Researcher: The target is ADP-ribosyl-(dinitrogen reductase) hydrolase from Xanthomonadales, possibly a single domain of it: MIIPEPILAKIGTASHGNVSRREVEECFFNNAGRYATDTRPEHRSHGGSPTYWFVAETNHRRLLKIMFVRDGQDIHLKSAYPAAVHVAELFNRKTK

The starting binder is a nanobody, numbered sequentially along its chain: EVQLVESGGGLVQAGGSLRLSCAASGSISRFFLQRWYRQAPGKQRELVASIMNSGSTYYVDSVKGRFTISRDNAENTLYLQMNSLKPEDTAVYYCWDLDVVNGPNQYWGQGTQVTVSS

The two are predicted to dock like this:
């Protein structure tokens, strides 16, 4: 998992919920293997790959929205922040 | 397409050890996230352990200190070393892989039976 330094700095701010690298890893470990796709053209990577996202808990019961793009054999984190209830509900509808 | 084949299951007495293997084929040089799951009769399938390409691991509390997840990247093989086995570890064990090259797409193995007798 690749987290660019500007992204790591951004998600670690109070305005983005003080999210750490470890908490993002925990969400990947705790995710049941379901991923949503944001197909909106303005949210695609420079190479045309869509943004993928999911909602999962950290090991300390923080519910986060995680957003990433594919990067060859790895992923790049795009953002992470606390998930609102309606975002968690949307995730469940889109992945069922 | 990824194909996953588990092996190493069997019958063992409580306190014993087993090592499960999961060989992956297809786009073999890629590894991002792999897991072991298990399912006992009449129960929901549960996560046992996970490993990321960073080397970071996760274990459910019931197996911490007893089970070790690892990879041999050269052989493209996932392992689960199970020590101090208990009857409650009896289940079908499944390997799982997340393909990020063509995905994210998840893939499941067919499962291997582990039976721990008291």
């Amino acid at each position: 998992m690749i987290i660019p330094e500007p992204i790591l700095a951004k998600i670690g701010t109070a305005s983005h919920g003080n999210v750490s690298r470890r908490e993002v890893e925990e969400c990947f470990f705790n995710n049941a293997g379901r991923y949503a796709t944001d197909t909106r053209p303005e949210h695609r990577s420079h190479g045309g790959s869509p943004t993928y996202w999911f909602v999962a808990e950290t090991n300390h019961r923080r519910l986060l929205k995680i957003m990433f793009v594919r990067d060859g054999q790895d992923i790049h984190l795009k953002s992470a922040y606390p998930a609102a209830v309606h975002v968690a509900e949307l995730f469940n509808r889109k992945t069922k | 397409e990824v194909q996953l084949v588990e092996s190493g299951g069997g019958l063992v007495q409580a306190g014993g050890s087993l090592r499960l293997s999961c060989a992956a084929s297809g786009s073999i040089s890629r590894f991002f996230l792999q897991r072991w799951y298990r399912q006992a009769p009449g129960k929901q399938r549960e996560l046992v352990a996970s490993i990321m390409n960073s080397g970071s691991t996760y274990y459910v509390d019931s197996v911490k200190g007893r089970f070790t997840i690892s990879r041999d990247n050269a052989e493209n093989t996932l392992y689960l070393q199970m020590n101090s086995l208990k009857p409650e570890d009896t289940a079908v064990y499944y390997c799982w892989d997340l393909d990020v090259v063509n995905g994210p797409n998840q893939y499941w193995g067919q499962g291997t039976q582990v039976t721990v007798s008291s």

Modeller: All structures and binding effects here are computed, not measured.

Researcher: What does F31H+V100P do to the binder?

Modeller: Predicted binding is weaker, with no reliable placement on the target. In CDR1, F31 only grazes target Q73, while V100 in CDR3 rests against target Q73, D74 and I75. Proline restricts the backbone and could distort that loop, but the edits aren't separated. The starting design remains the incumbent.

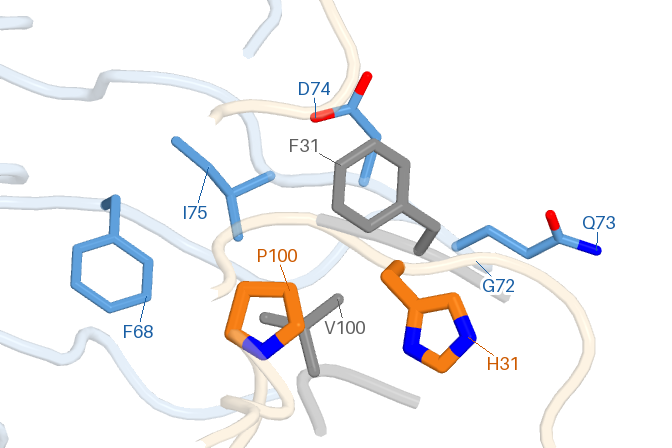
V100P+F31H is overlaid on the earlier pose near target Q73, D74 and I75, with old side chains gray, new ones orange and target residues blue. Here and below, any dashes link polar atoms that lie close in one sampled model; only those that persist from model to model count as bonds in the text.

Researcher: How about F32L+I51Y+L98Q?

Modeller: It ranks worse and is dropped, its pose uncertain. Binder F32 lies among target M1, F28, D74 and I75, L98 meets target Y35, and I51 hardly reaches target F29. Shrinking one hydrophobic contact while making another polar could explain the loss.

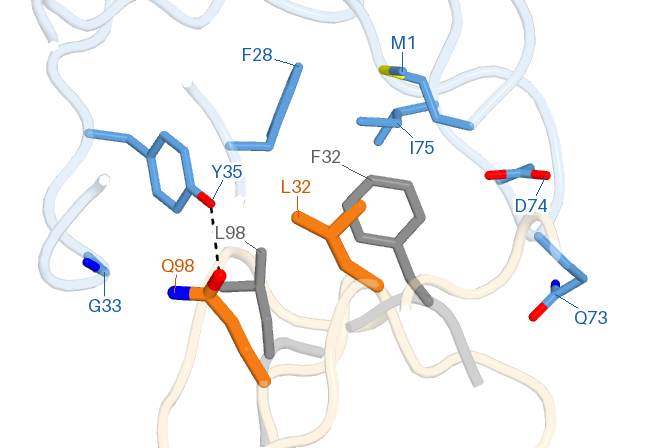
F32L and L98Q are shown with target M1, F28, Y35 and I75.

Researcher: And T57R+Y58Q, in CDR2?

Modeller: Predicted affinity increases greatly. Binder Y58 leans on target F29 and N59, whereas glutamine keeps the F29 contact and hydrogen-bonds to target N30 and N59. Its amide can both donate and accept hydrogen bonds, which suits those asparagines. Position 57 only brushes target R22 and F29 either way, and binder Q106 eases off target G33. Glutamine is the likelier contributor, though it isn't isolated. This candidate becomes the incumbent.

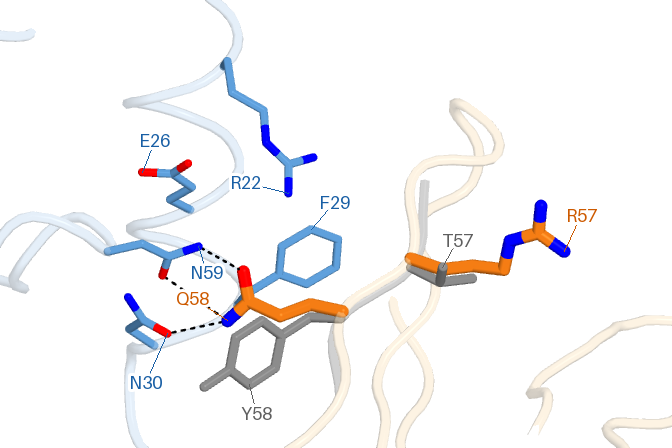
Y58Q and T57R appear beside target R22, F29, N30 and N59.

Researcher: What happens with R30S+F32L+R57Y?

Modeller: The set is predicted to be tolerated, with no real gain. Serine still touches target Q73, leucine still reaches target M1, F28 and I75, and position 57 stays marginal. Binder G103 loses a backbone hydrogen bond to target R70. Largely preserved contacts fit the level result, and the incumbent stays.

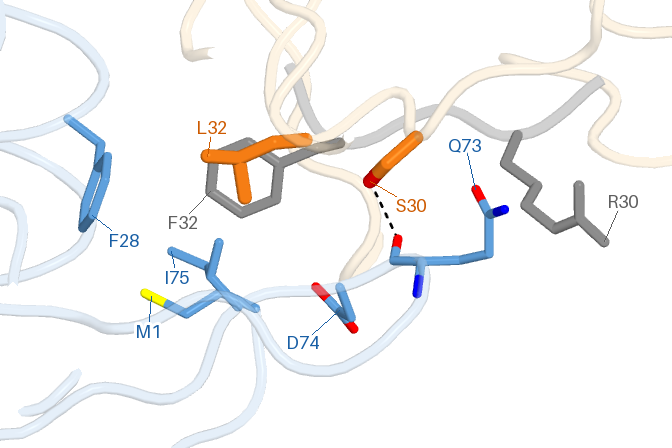
F32L and R30S are drawn with target M1, F28, Q73 and I75.

Researcher: What does V101A do in CDR3?

Modeller: It is predicted to stabilize the complex. Alanine keeps valine's backbone hydrogen bond to target R70 and its contact with Q73, and now sits against target G72, bonding backbone to backbone. Binder D99 and V100 gain hydrogen bonds to target Q73, and V100 trades target D74 for R70, while binder R30 slips off Q73. The smaller side chain probably lets the two loops approach more closely. V101A joins the incumbent.

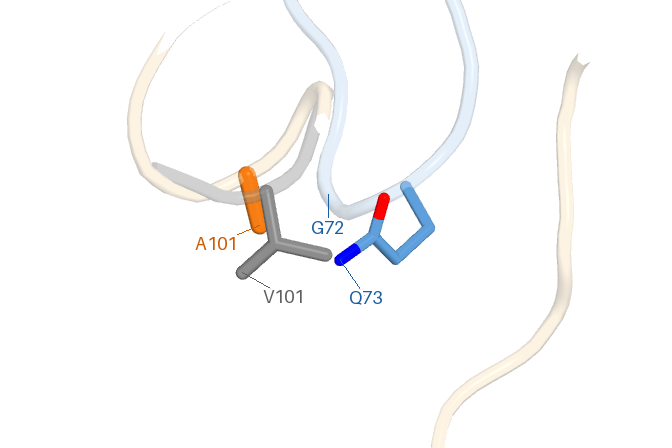
V101A is seen next to target G72 and Q73.

Researcher: How does R35W fare?

Modeller: Predicted binding is much weaker. Binder R35, at the end of CDR1, hydrogen-bonds to the backbone of target F28, F29 and N31, and tryptophan retains only the F29 bond. Arginine's spread of donors seems suited to the carbonyls at this helix end in a way an indole cannot match. Binder L33 gains contact with target F28, but binder S54, D99 and V100 lose their links to target E25, Q73 and R70, respectively. Arginine stays.

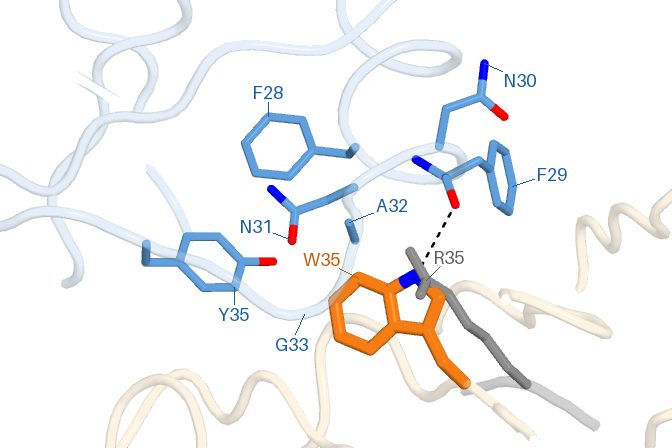
R35W is shown facing target F28, F29, N30 and N31.

Researcher: And S56R, in CDR2?

Modeller: Predicted affinity is essentially unchanged, so it isn't adopted. Serine hydrogen-bonds to target E25 and touches F29. Arginine lies along target R22, E25 and F29, but gives up that bond and brings its positive charge near R22. Binder M52 also leaves target M1. The added contact may simply offset these costs.

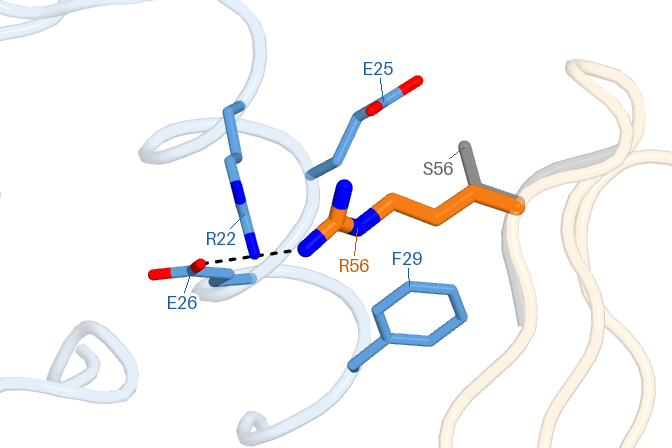
S56R is drawn among target R22, E25, E26 and F29.

Researcher: What about R30L+M52F+S54T?

Modeller: That is predicted to be very damaging, and no dependable pose emerges. Binder M52 nestles among target M1, E25, F28 and F29, S54 hydrogen-bonds to E25, and R30 just skims target Q73. A rigid ring may not fit where flexible methionine does, though either other edit could contribute. The incumbent holds.

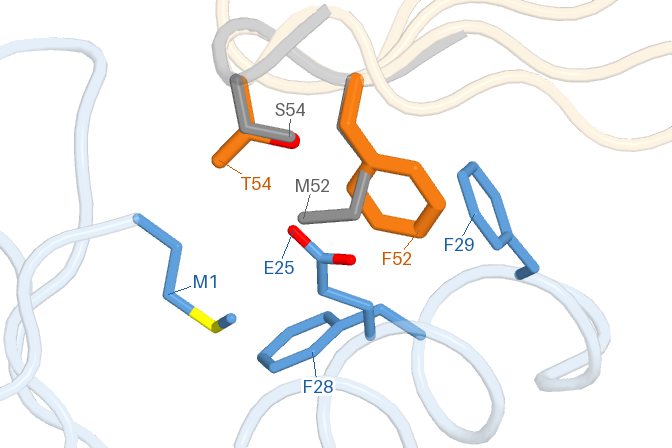
M52F and S54T are overlaid on the earlier pose beside target M1, E25, F28 and F29.

Researcher: What comes of R30G+F32I+I51L?

Modeller: It ranks far worse and is set aside, lacking a convincing bound position. Binder R30 and I51 are peripheral, so suspicion falls on F32, where branched isoleucine may cover target M1, F28 and I75 poorly. Glycine could also loosen CDR1, and the effects can't be untangled.

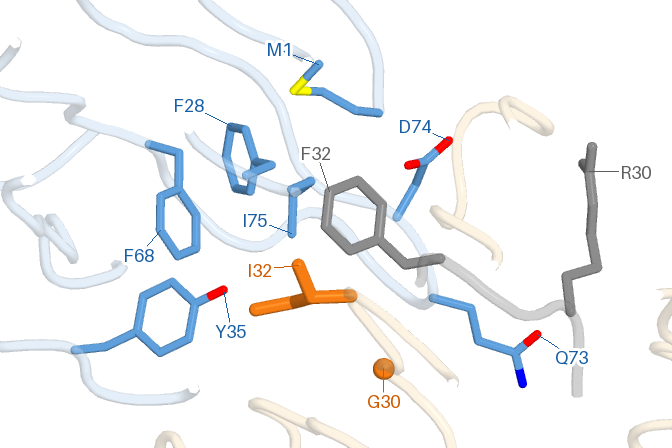
F32I and R30G appear with target M1, F28, Q73 and I75.

Researcher: And N105R, in CDR3?

Modeller: Predicted binding stays about level. Neither asparagine nor arginine makes lasting contact with the target, so the new charge apparently has no partner. The incumbent keeps N105.

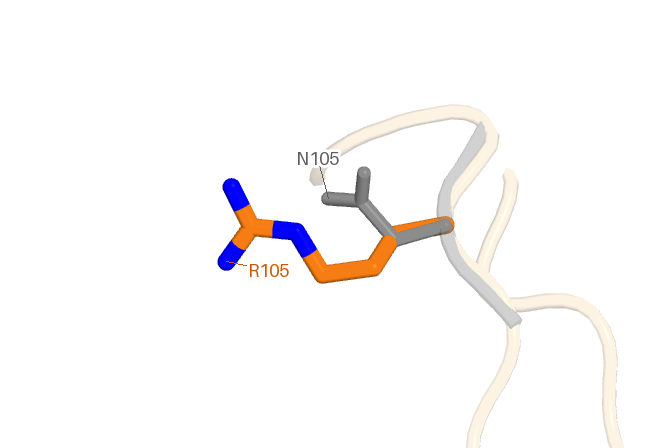
N105R is shown with no target residue close enough to draw.

Researcher: How does F32Y+A101V+N102D compare?

Modeller: Predicted affinity decreases sharply, and the binder's placement becomes unclear. Tyrosine adds a hydroxyl at the mostly hydrophobic site around target F28 and I75. Valine undoes the edit that brought CDR3 against target G72, and aspartate adds charge where binder N102 scarcely meets target R70. The reversal probably costs something, but its share is unknown. None is kept.

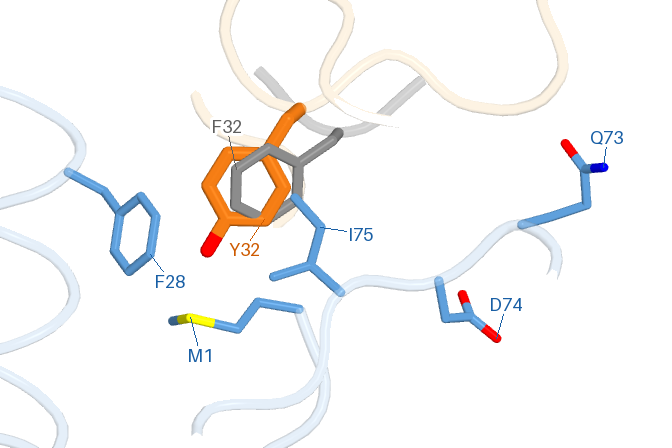
F32Y is drawn with target M1, F28, Q73, D74 and I75.

Researcher: What does I51Y do alone?

Modeller: It is predicted to be tolerated, without benefit, so the incumbent stands. Either side chain only grazes target F29, though binder A101 loses its snug contact with target G72. This hints that F32L or L98Q mattered more in their earlier combination with I51Y, although that was on the starting design.

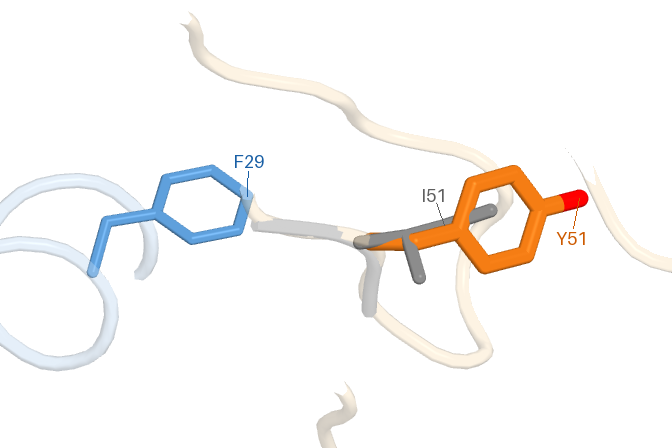
I51Y is shown near target F29.

Researcher: And F32L alone?

Modeller: It is predicted to destabilize the complex severely. Leucine still meets target M1, F28 and I75 but not D74, which binder V100 now touches. Binder Q58 and D99 lose hydrogen bonds to target N30 and Q73, and V100 leaves target R70. The ring may help seat the neighbouring loops. Yet F32L was tolerated alongside R30S+R57Y before V101A arrived, so its cost seems to depend on the surrounding sequence. Phenylalanine stays.

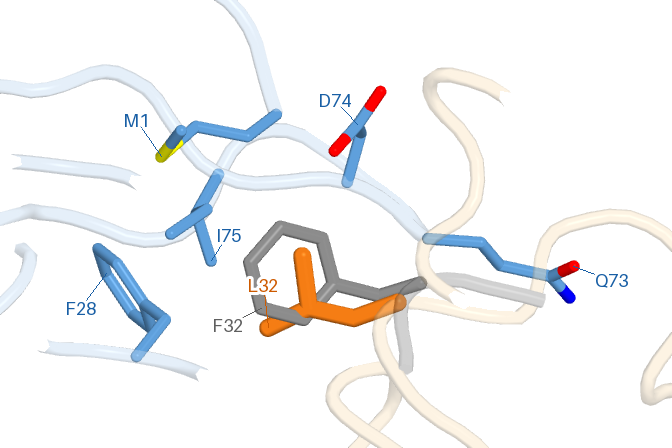
F32L appears among target M1, F28, Q73, D74 and I75.

Researcher: What about R30Y+F32Y+N53S?

Modeller: Predicted binding is far weaker, with no trustworthy pose. Binder N53 in CDR2 hydrogen-bonds to target D74 and the backbone of M1, a span serine may be too short to bridge. Position 32 again gains a hydroxyl, and the peripheral position 30 gains a ring. No single edit can be blamed, and the candidate is discarded.

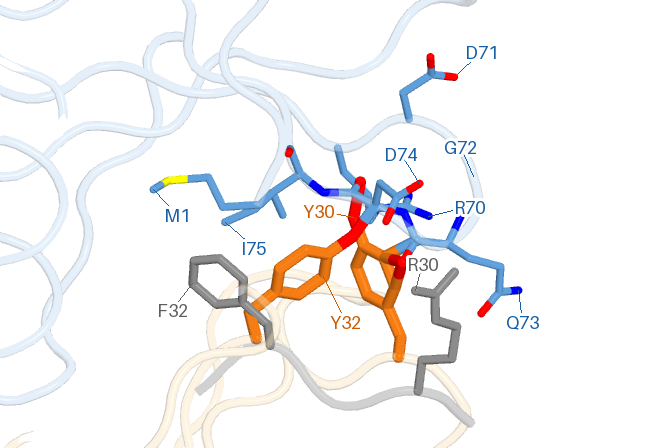
F32Y and R30Y are shown with target M1, Q73, D74 and I75.

Researcher: How does S29T+S56T+L98I do?

Modeller: It ranks much worse, and its binding position is unresolved. Binder S29 has no persistent target contact, S56 bonds to target E25, and L98 rests on target Y35. Each replacement branches next to the backbone, which might strain the loops, but the contacts don't reveal the cause. The incumbent is unchanged.

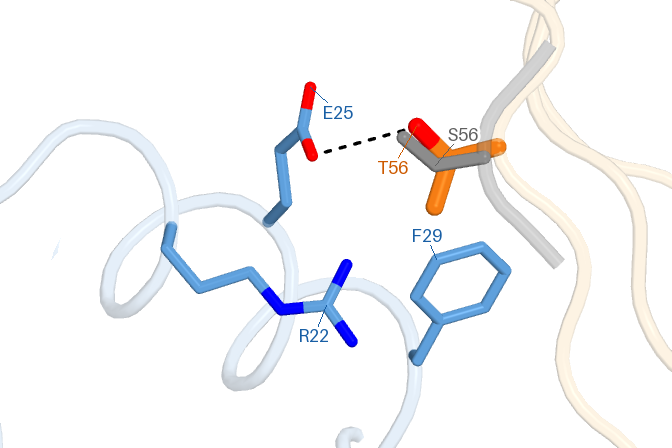
S56T is drawn beside target R22, E25 and F29.

Researcher: And S56L+P104L+Q106N?

Modeller: Predicted affinity holds roughly steady, so these aren't carried forward. L56 lies against target R22, E25 and F29 without serine's hydrogen bond. In CDR3, L104 keeps proline's contacts with target Y35, Y52 and F68 and adds R70, while position 106 still only brushes target G33. Binder V100 gains a backbone bond to target R70 and contact with D74, but G103 loses its bonds to target Y52 and R70, and M52 leaves target M1. Gains and losses plausibly cancel.

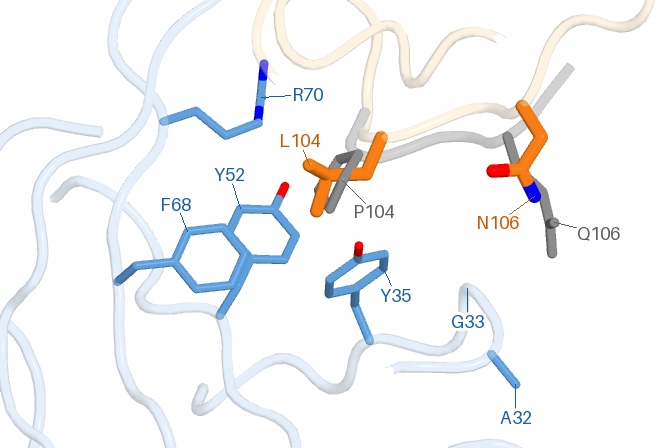
P104L and Q106N appear with target G33, Y35, Y52, F68 and R70.

Researcher: What does S54N+S56R+P104L give?

Modeller: The combination is predicted to be advantageous. N54 preserves serine's hydrogen bond to target E25. R56 touches target F29 and now forms a salt bridge with E25, though it remains near target R22. L104 occupies proline's place against the aromatic target residues Y35, Y52 and F68. Binder V100 shifts its backbone bond from target Q73 to R70 and touches D74, while A101 lets go of target G72.

S56R alone was neutral and made no salt bridge, so its companions may help position it, but the credit belongs to the set. This becomes the incumbent.

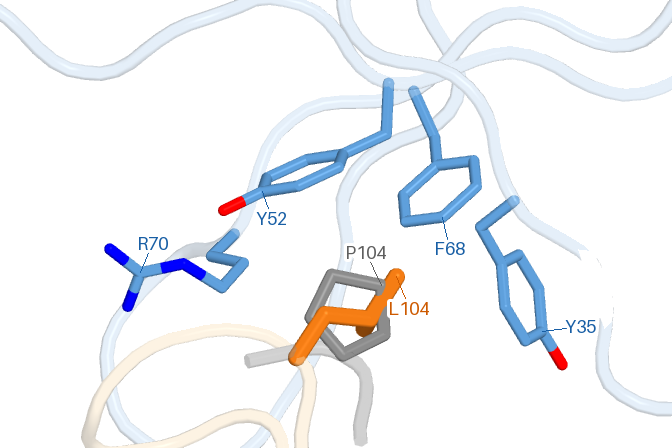
P104L is shown against target Y35, Y52, F68 and R70.

Researcher: Which design is best overall?

Modeller: That one, carrying S54N+S56R+T57R+Y58Q+V101A+P104L. It ranks far better than the start, and its interface is confidently predicted: EVQLVESGGGLVQAGGSLRLSCAASGSISRFFLQRWYRQAPGKQRELVASIMNNGRRQYVDSVKGRFTISRDNAENTLYLQMNSLKPEDTAVYYCWDLDVANGLNQYWGQGTQVTVSS

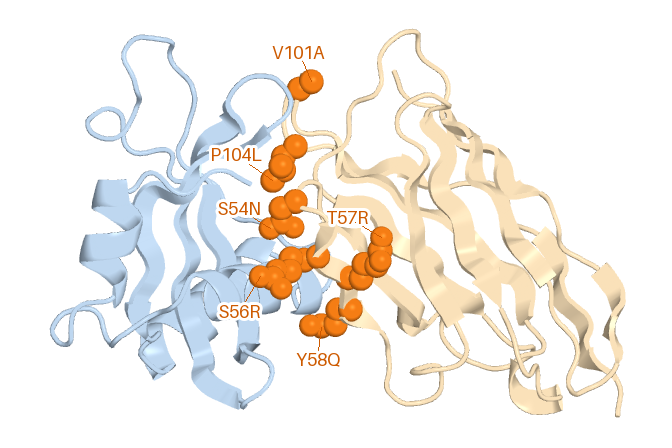
The whole final complex has the target in pale blue, the binder in pale orange and the side chains that differ from the start as orange spheres.

Researcher: What does this target want from a binder?

Modeller: The predictions favor hydrophobic cover in several places. Binder F32 meets target M1, F28 and I75, while L33 and M52 flank target F29. L98 rests on target Y35, V100 on target I75, and leucine or proline at 104 on target Y35, Y52 and F68.

Around these, they favor well-matched polar groups: R35 for the backbone of target F28, F29 and N31, N53 for target M1 and D74, and Q58 for target N30 and N59. Target E25 suits N54 and R56, a pairing seen to help only together with L104. Position 101 does better small, with the CDR3 backbone bonding to target R70.

The clearest things to avoid are tryptophan at binder 35 and leucine at 32 once A101 is present. Tyrosine or isoleucine at 32, phenylalanine at 52, serine at 53, glutamine or isoleucine at 98 and proline at 100 are also suspect, though only from combined edits. Lone edits at the marginal positions 51 and 105 bring no predicted gain.